# A nanobody against a Eubacterium DNA-packaging protein

The starting design was a nanobody (VHH) set against a largely helical surface of a DNA-packaging protein from Eubacterium.

Target sequence, possibly a single domain: MENELIKKVREKCRIRNTALDSEVSDYIEAAKRDMGISGIENVNGQDKLIEQAIVLYCKAQYADSKDSVRYMEAYEKTCVKLALTGEKNVD

Starting nanobody: QVQLQESGGGLVQPGGSLRLSCAASGFTFSDYRLRWYRQAPGEEREFVAFIMAAVDFTNYADSVKGRFTISRDNGKNTLYLQMNSLKPEDTAVYFCVASRFIQDESWGQGTQVTVSS

Predicted complex (target, then binder):
């Protein structure tokens, strides 16, 4: 399960070097911690929007500075969508 | 190099208010995500508030919701924490934290807030 997520994220980031899987794993965990700070719950679930946010976060790590800023903006918009969905479901 | 300096701490009575500031330099402030953390003696550091960089969004610890407001002024490179209805439980050293990503965070030196009669 976790190895499959690492592989999916690596492939979406177009990374050919499997020696970077430990680094990709660290970024996945950092993204999950960051989503928690934004108020998102159940970040370990199999939600496609959570996966999309993780991919965007990881793309930002490997992109040049202009693309990195753009990926982080998309990541933040995705996080807000996730946070607002959770707030609605609390009731 | 990222530099952060908190100010505005002090001694205040329960029910009082304080406004903390965090002056930032050495980086493109508007690209950074900003947080406040606090640490009471003998305790671990505790999340207080978060403000995003590109999107207008904030989040708070449950213990401070409705009483504290995080804000930023990108023109002055300054992060703020308005603290209202202060309680003795809010006594702590307050730290500002800046990062582009969560794993590249930089911390200020902290400012002491003491809420006591």

Numbering runs sequentially along each chain and follows no antibody scheme. All structures and outcomes were computed, and none was confirmed by experiment.

The nanobody's CDR1 placed R33 between the target's D34 and E76. CDR2 lay along the target helix from E73 to A83 and, with framework residue F47, covered target I37. CDR3 reached a patch including target A30, Y57 and Q61. Each round tested one replacement in the parent sequence, the best design up to that point.

## Round 1: F57M

Methionine replaced F57 of CDR2, whose ring rested against target S38, V80 and A83. According to the prediction, F57M probably impaired binding severely. No reliable pose emerged, and F57 was retained. A flexible chain may have covered this mostly nonpolar patch less well than a broad, rigid ring.

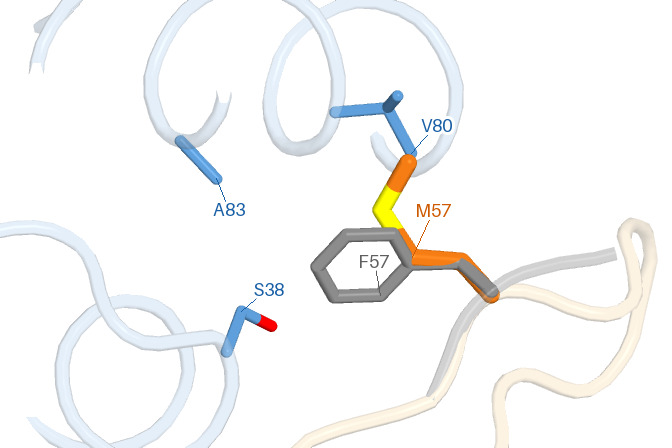
F57M overlaid on the parent pose, with the old side chain gray, the new one orange, and target S38, V80 and A83 blue. Here and below, any dashes link polar atoms that lie close in one sampled model; the text follows the consensus of the predictions, so the two can differ.

## Round 2: F101P

In CDR3, F101 touched target Y57, A60, Q61 and M72 before it was changed to proline. The essential point about F101P was that it greatly weakened the modelled interaction. The variant could not be placed with confidence and was dropped. Proline removes the aromatic surface and constrains the backbone, either of which could have been responsible.

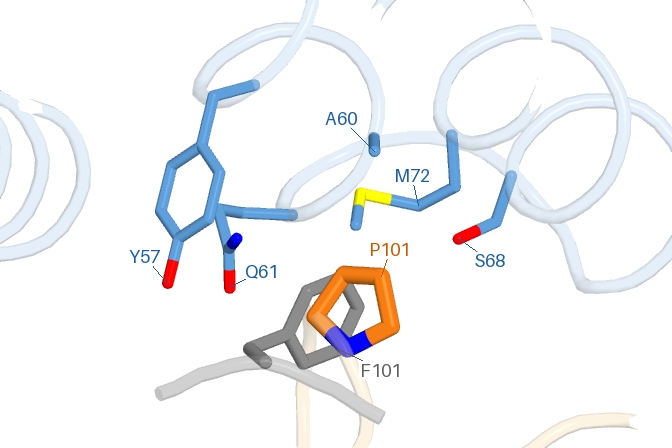
F101P overlaid on the parent pose, among target Y57, A60, Q61, S68 and M72.

## Round 3: A53K

A53 of CDR2, hydrogen-bonded through its backbone to target E76, became lysine. The effect on predicted affinity was a steep fall. The binding mode became uncertain, and alanine stayed. Although a positive charge might seem suited to the nearby glutamate, the loop may have lacked room for a long side chain.

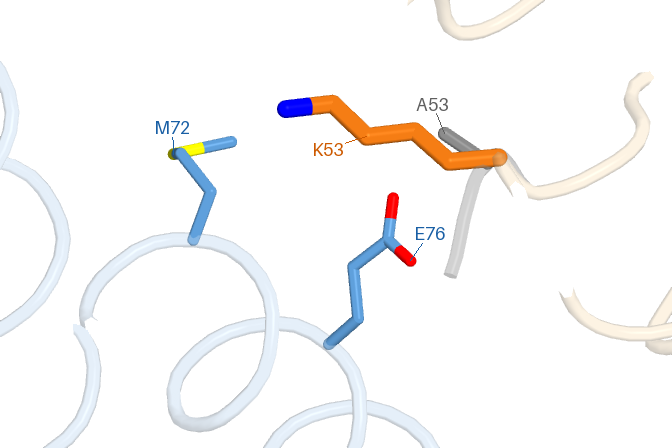
A53K superimposed on the parent pose near target M72 and E76.

## Round 4: A53H

Histidine was next tried in place of the same alanine beside target E76. A53H probably did great harm to binding, judging by the computation. It gave no dependable pose and was set aside. The bulky ring may have disturbed the backbone's approach to the glutamate.

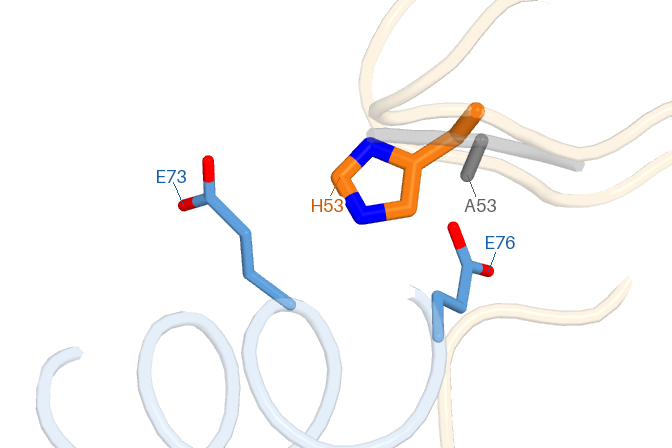
A53H beside target E73 and E76.

## Round 5: E105D

E105 of CDR3, which formed a salt bridge with target R33, was shortened to aspartate. What stood out about E105D was a much weaker predicted interaction.

D105 made no consistent target contact. Binder Q103 also lost its hydrogen bonds to target Y57 and Q61, and binder F101 its contact with that tyrosine. The charge apparently needed glutamate's extra methylene to reach its partner and steady the loop, and E105 remained.

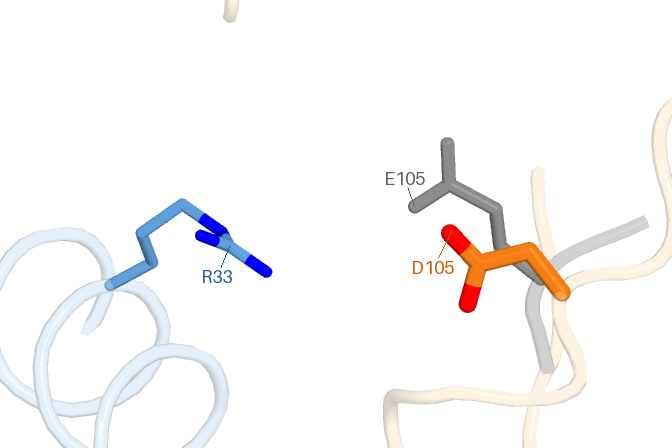
E105D with target R33.

## Round 6: F50L

Leucine took the place of F50, a CDR2 residue lying against target I37 and S38. For this binder, the result was far lower computed affinity.

L50 touched the same pair, but contacts shifted elsewhere. Binder R33 parted from target M72, and binder R35 from target I37. In CDR3, F101 exchanged target Y57 for S68, while I102 gained packing against Y57. The phenyl ring, which was kept, may have set the angle at which the nanobody sat.

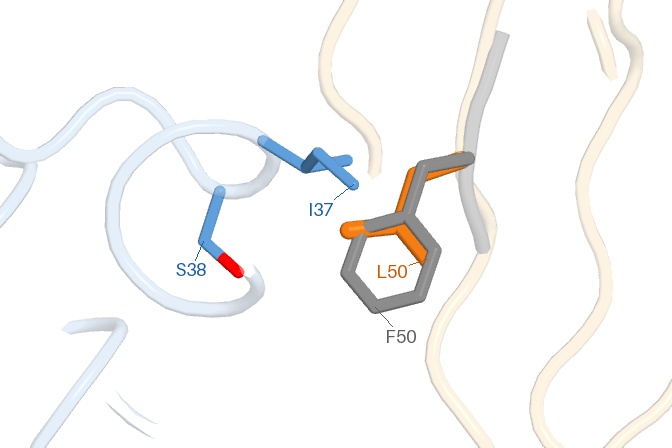
F50L against target I37 and S38.

## Round 7: A54N

A54 of CDR2 touched target E73 and made a backbone hydrogen bond to target E76. Its replacement by asparagine probably improved binding, as modelled.

N54 preserved both contacts and added a side-chain hydrogen bond to E76. An amide is a good donor to a carboxylate, so it plausibly reinforced an existing anchor. A54N entered the parent sequence.

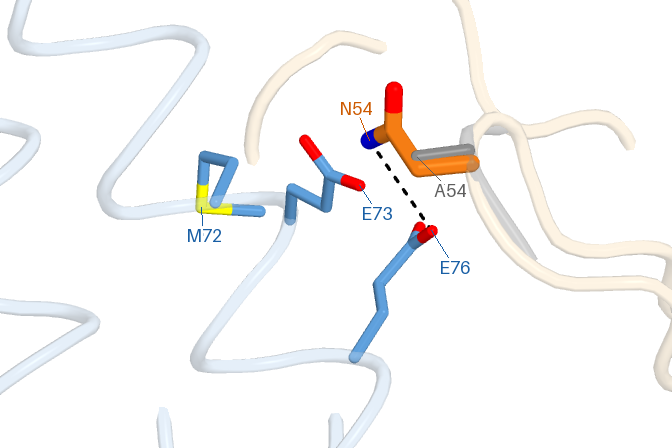
A54N with target M72, E73 and E76.

## Round 8: V55T

In the new parent sequence, binder V55 leaned on target E76 and K77. The main finding on changing it to threonine was a greatly weakened predicted interaction. No trustworthy pose was obtained, and valine stayed. Since the two residues are similar in shape, the likely cost was putting a hydroxyl where a methyl had been.

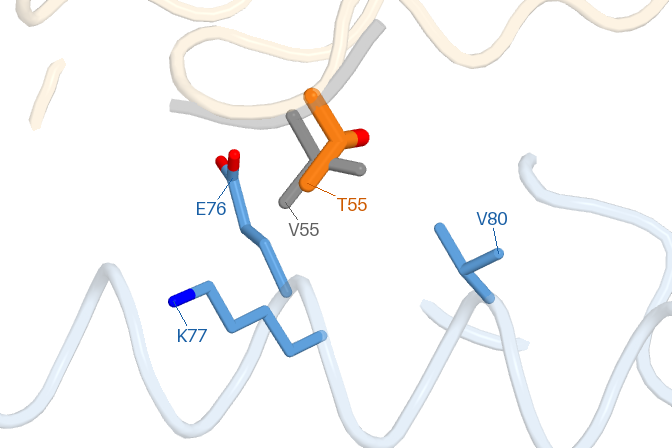
V55T near target E76, K77 and V80.

## Round 9: V55N

The same valine, next to target E76 and K77, was then exchanged for asparagine. The consequence was a sharp drop in expected affinity, with no well-defined pose, and V55N was discarded. Like threonine, asparagine probably made a poor partner for the hydrocarbon stems of those charged side chains.

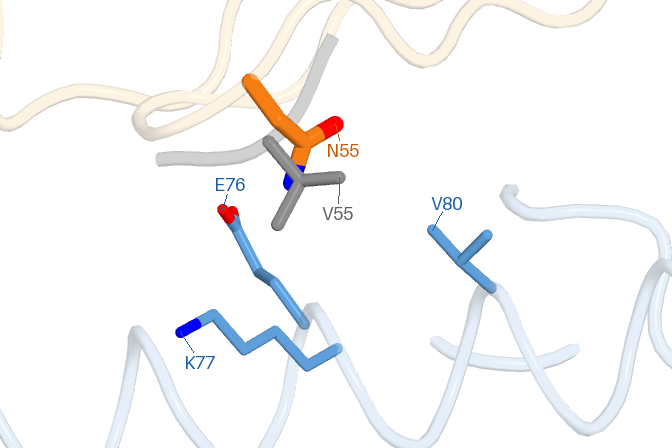
V55N overlaid on the parent pose beside target E76, K77 and V80.

## Round 10: N59H

Histidine replaced N59 of CDR2, which hydrogen-bonded to the backbone of target I37 and touched S38. N59H was predicted to impair binding badly.

H59 lay against target S38 and G39 without that bond. Binder I102 lost its contact with target I37 and its backbone bond to Y57, and binder R33 left target M72. The ring seemingly could not reproduce the amide's geometry, and N59 was retained.

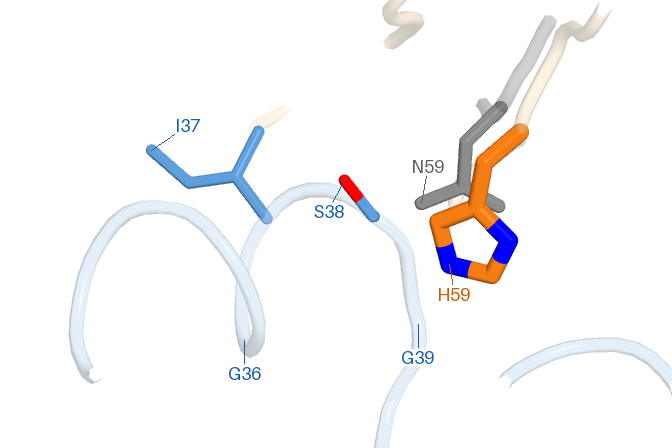
N59H alongside target G36, I37, S38 and G39.

## Round 11: R33S

The binder's R33, which formed salt bridges with target D34 and E76 and pressed against M72 and E76, became serine. The notable thing about R33S was how severely it weakened the computed interaction. The pose was unresolved, and arginine was kept. Short and neutral, serine presumably could not link the two acids.

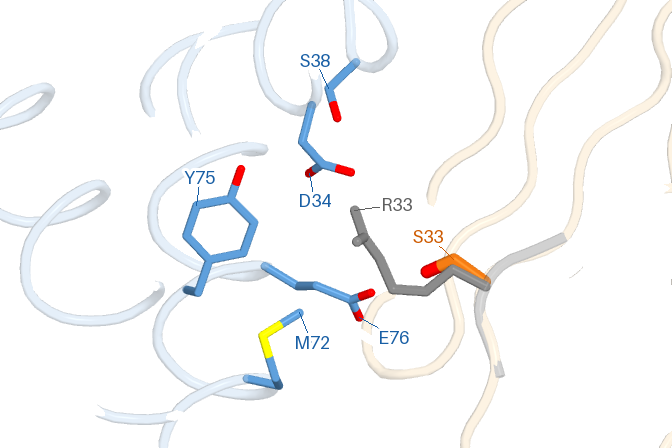
Binder R33S superimposed on the parent pose, with target D34, S38, M72, Y75 and E76.

## Round 12: R100Y

Tyrosine replaced R100 of CDR3, which in the parent sequence hydrogen-bonded to target S68. The effect on this binder was a rise in predicted affinity.

Y100 still bonded to S68, added hydrogen bonds to the backbone of target S68 and V69, and settled against M72. An aromatic ring suits methionine's polarizable side chain, and combining it with hydrogen bonding probably explained the gain. R100Y joined A54N in the parent sequence.

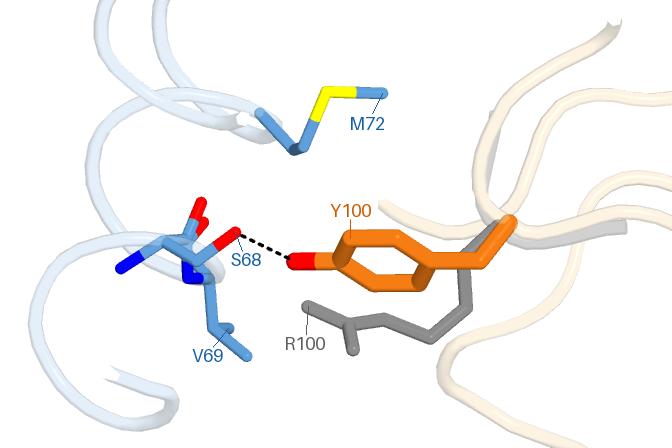
R100Y with target S68, V69 and M72.

## Round 13: Y100I

Binder Y100, with its bonds to target S68 and V69 and its packing against M72, was changed to isoleucine. In the prediction, Y100I probably cost much of the binding. I100 only grazed M72 and was not adopted. The branched side chain likely lacked both the reach and the polar group used here.

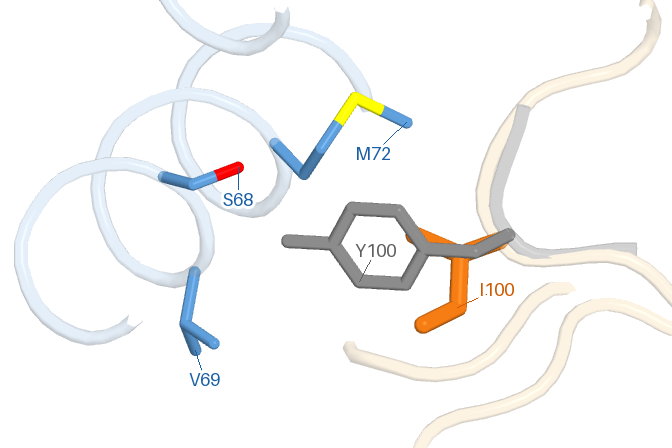
Y100I near target S68, V69 and M72.

## Round 14: Y100L

Leucine was also tested in place of the tyrosine facing target S68, V69 and M72. The key result for Y100L was a far weaker modelled interaction.

L100 scarcely reached M72, while binder R33 and F101 lost packing against target E76 and Y57, respectively. Binder R35 moved away from the like charge of target R33, but any relief was evidently insufficient. Hydrophobicity alone seemed inadequate, and Y100 stayed.

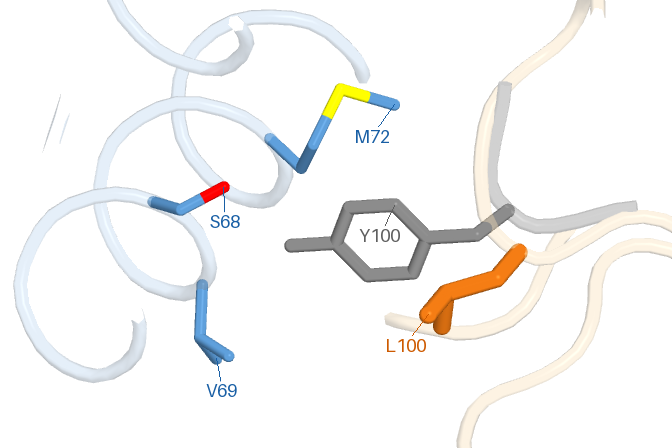
Y100L near target S68, V69 and M72.

## Round 15: A53V

Valine replaced binder A53, whose backbone still bonded to target E76. What this did to expected affinity was to lower it drastically. No convincing pose was found, and alanine remained. Together with lysine and histidine, valine suggested a limit on size regardless of polarity.

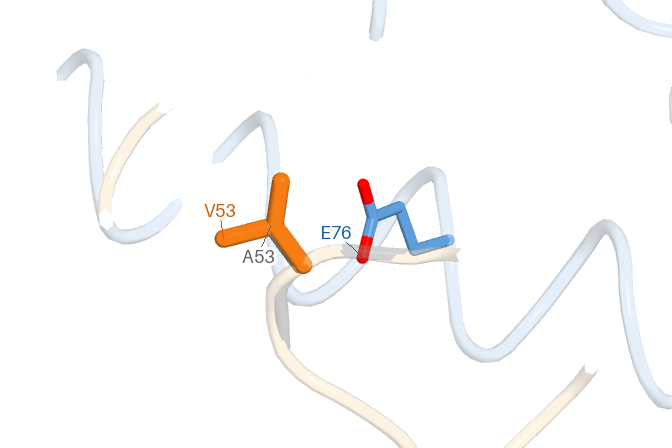
A53V beside target E76.

## Round 16: N54G

Binder N54, which touched target E73 and bonded to E76 through both backbone and side chain, became glycine. N54G probably impaired binding heavily, by the computed result. Its placement was uncertain, and N54 was kept. Because alanine had supported a pose without the amide, added flexibility or lost packing probably contributed.

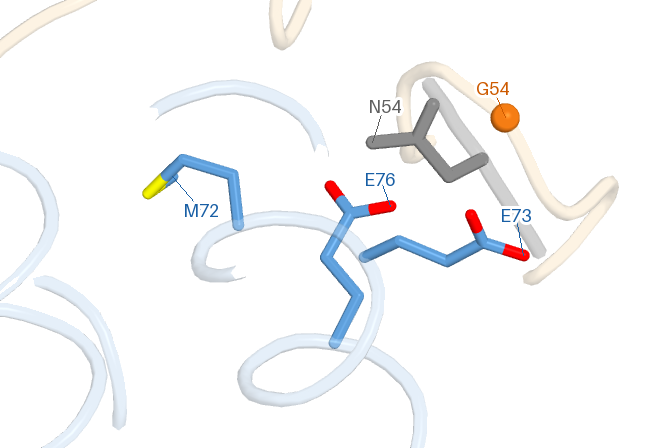
N54G overlaid on the parent pose, with target M72, E73 and E76.

## The final design: A54N+R100Y

The best design carried A54N+R100Y. It was predicted to bind far better than the starting nanobody, and its interface was modelled with confidence.

Final sequence: QVQLQESGGGLVQPGGSLRLSCAASGFTFSDYRLRWYRQAPGEEREFVAFIMANVDFTNYADSVKGRFTISRDNGKNTLYLQMNSLKPEDTAVYFCVASYFIQDESWGQGTQVTVSS

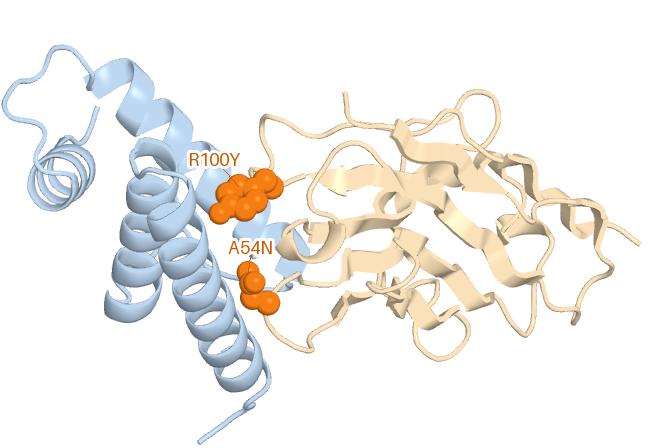
The final complex, with the target pale blue, the binder pale orange, and binder N54 and Y100 as orange spheres.

## What the predictions favored

Around target E76, the predictions favored a binder with arginine at 33, also reaching target D34, together with a small alanine at 53, a hydrogen-bonding asparagine at 54 and a nonpolar valine at 55. They preferred aromatic rings at binder positions 50, 57 and 101, covering target I37, V80 and the Y57 patch, respectively. At 100 they favored tyrosine, which combined packing against target M72 with hydrogen bonds. Binder N59 supplied an amide for the target backbone, and E105 an acid long enough to meet target R33.

The changes to avoid in the binder were added bulk at 53, glycine at 54, polarity at 55, histidine at 59, shorter side chains at 33 and 105, and loss of the aromatic rings. Even seemingly conservative replacements such as E105D, F50L and V55T carried large predicted penalties.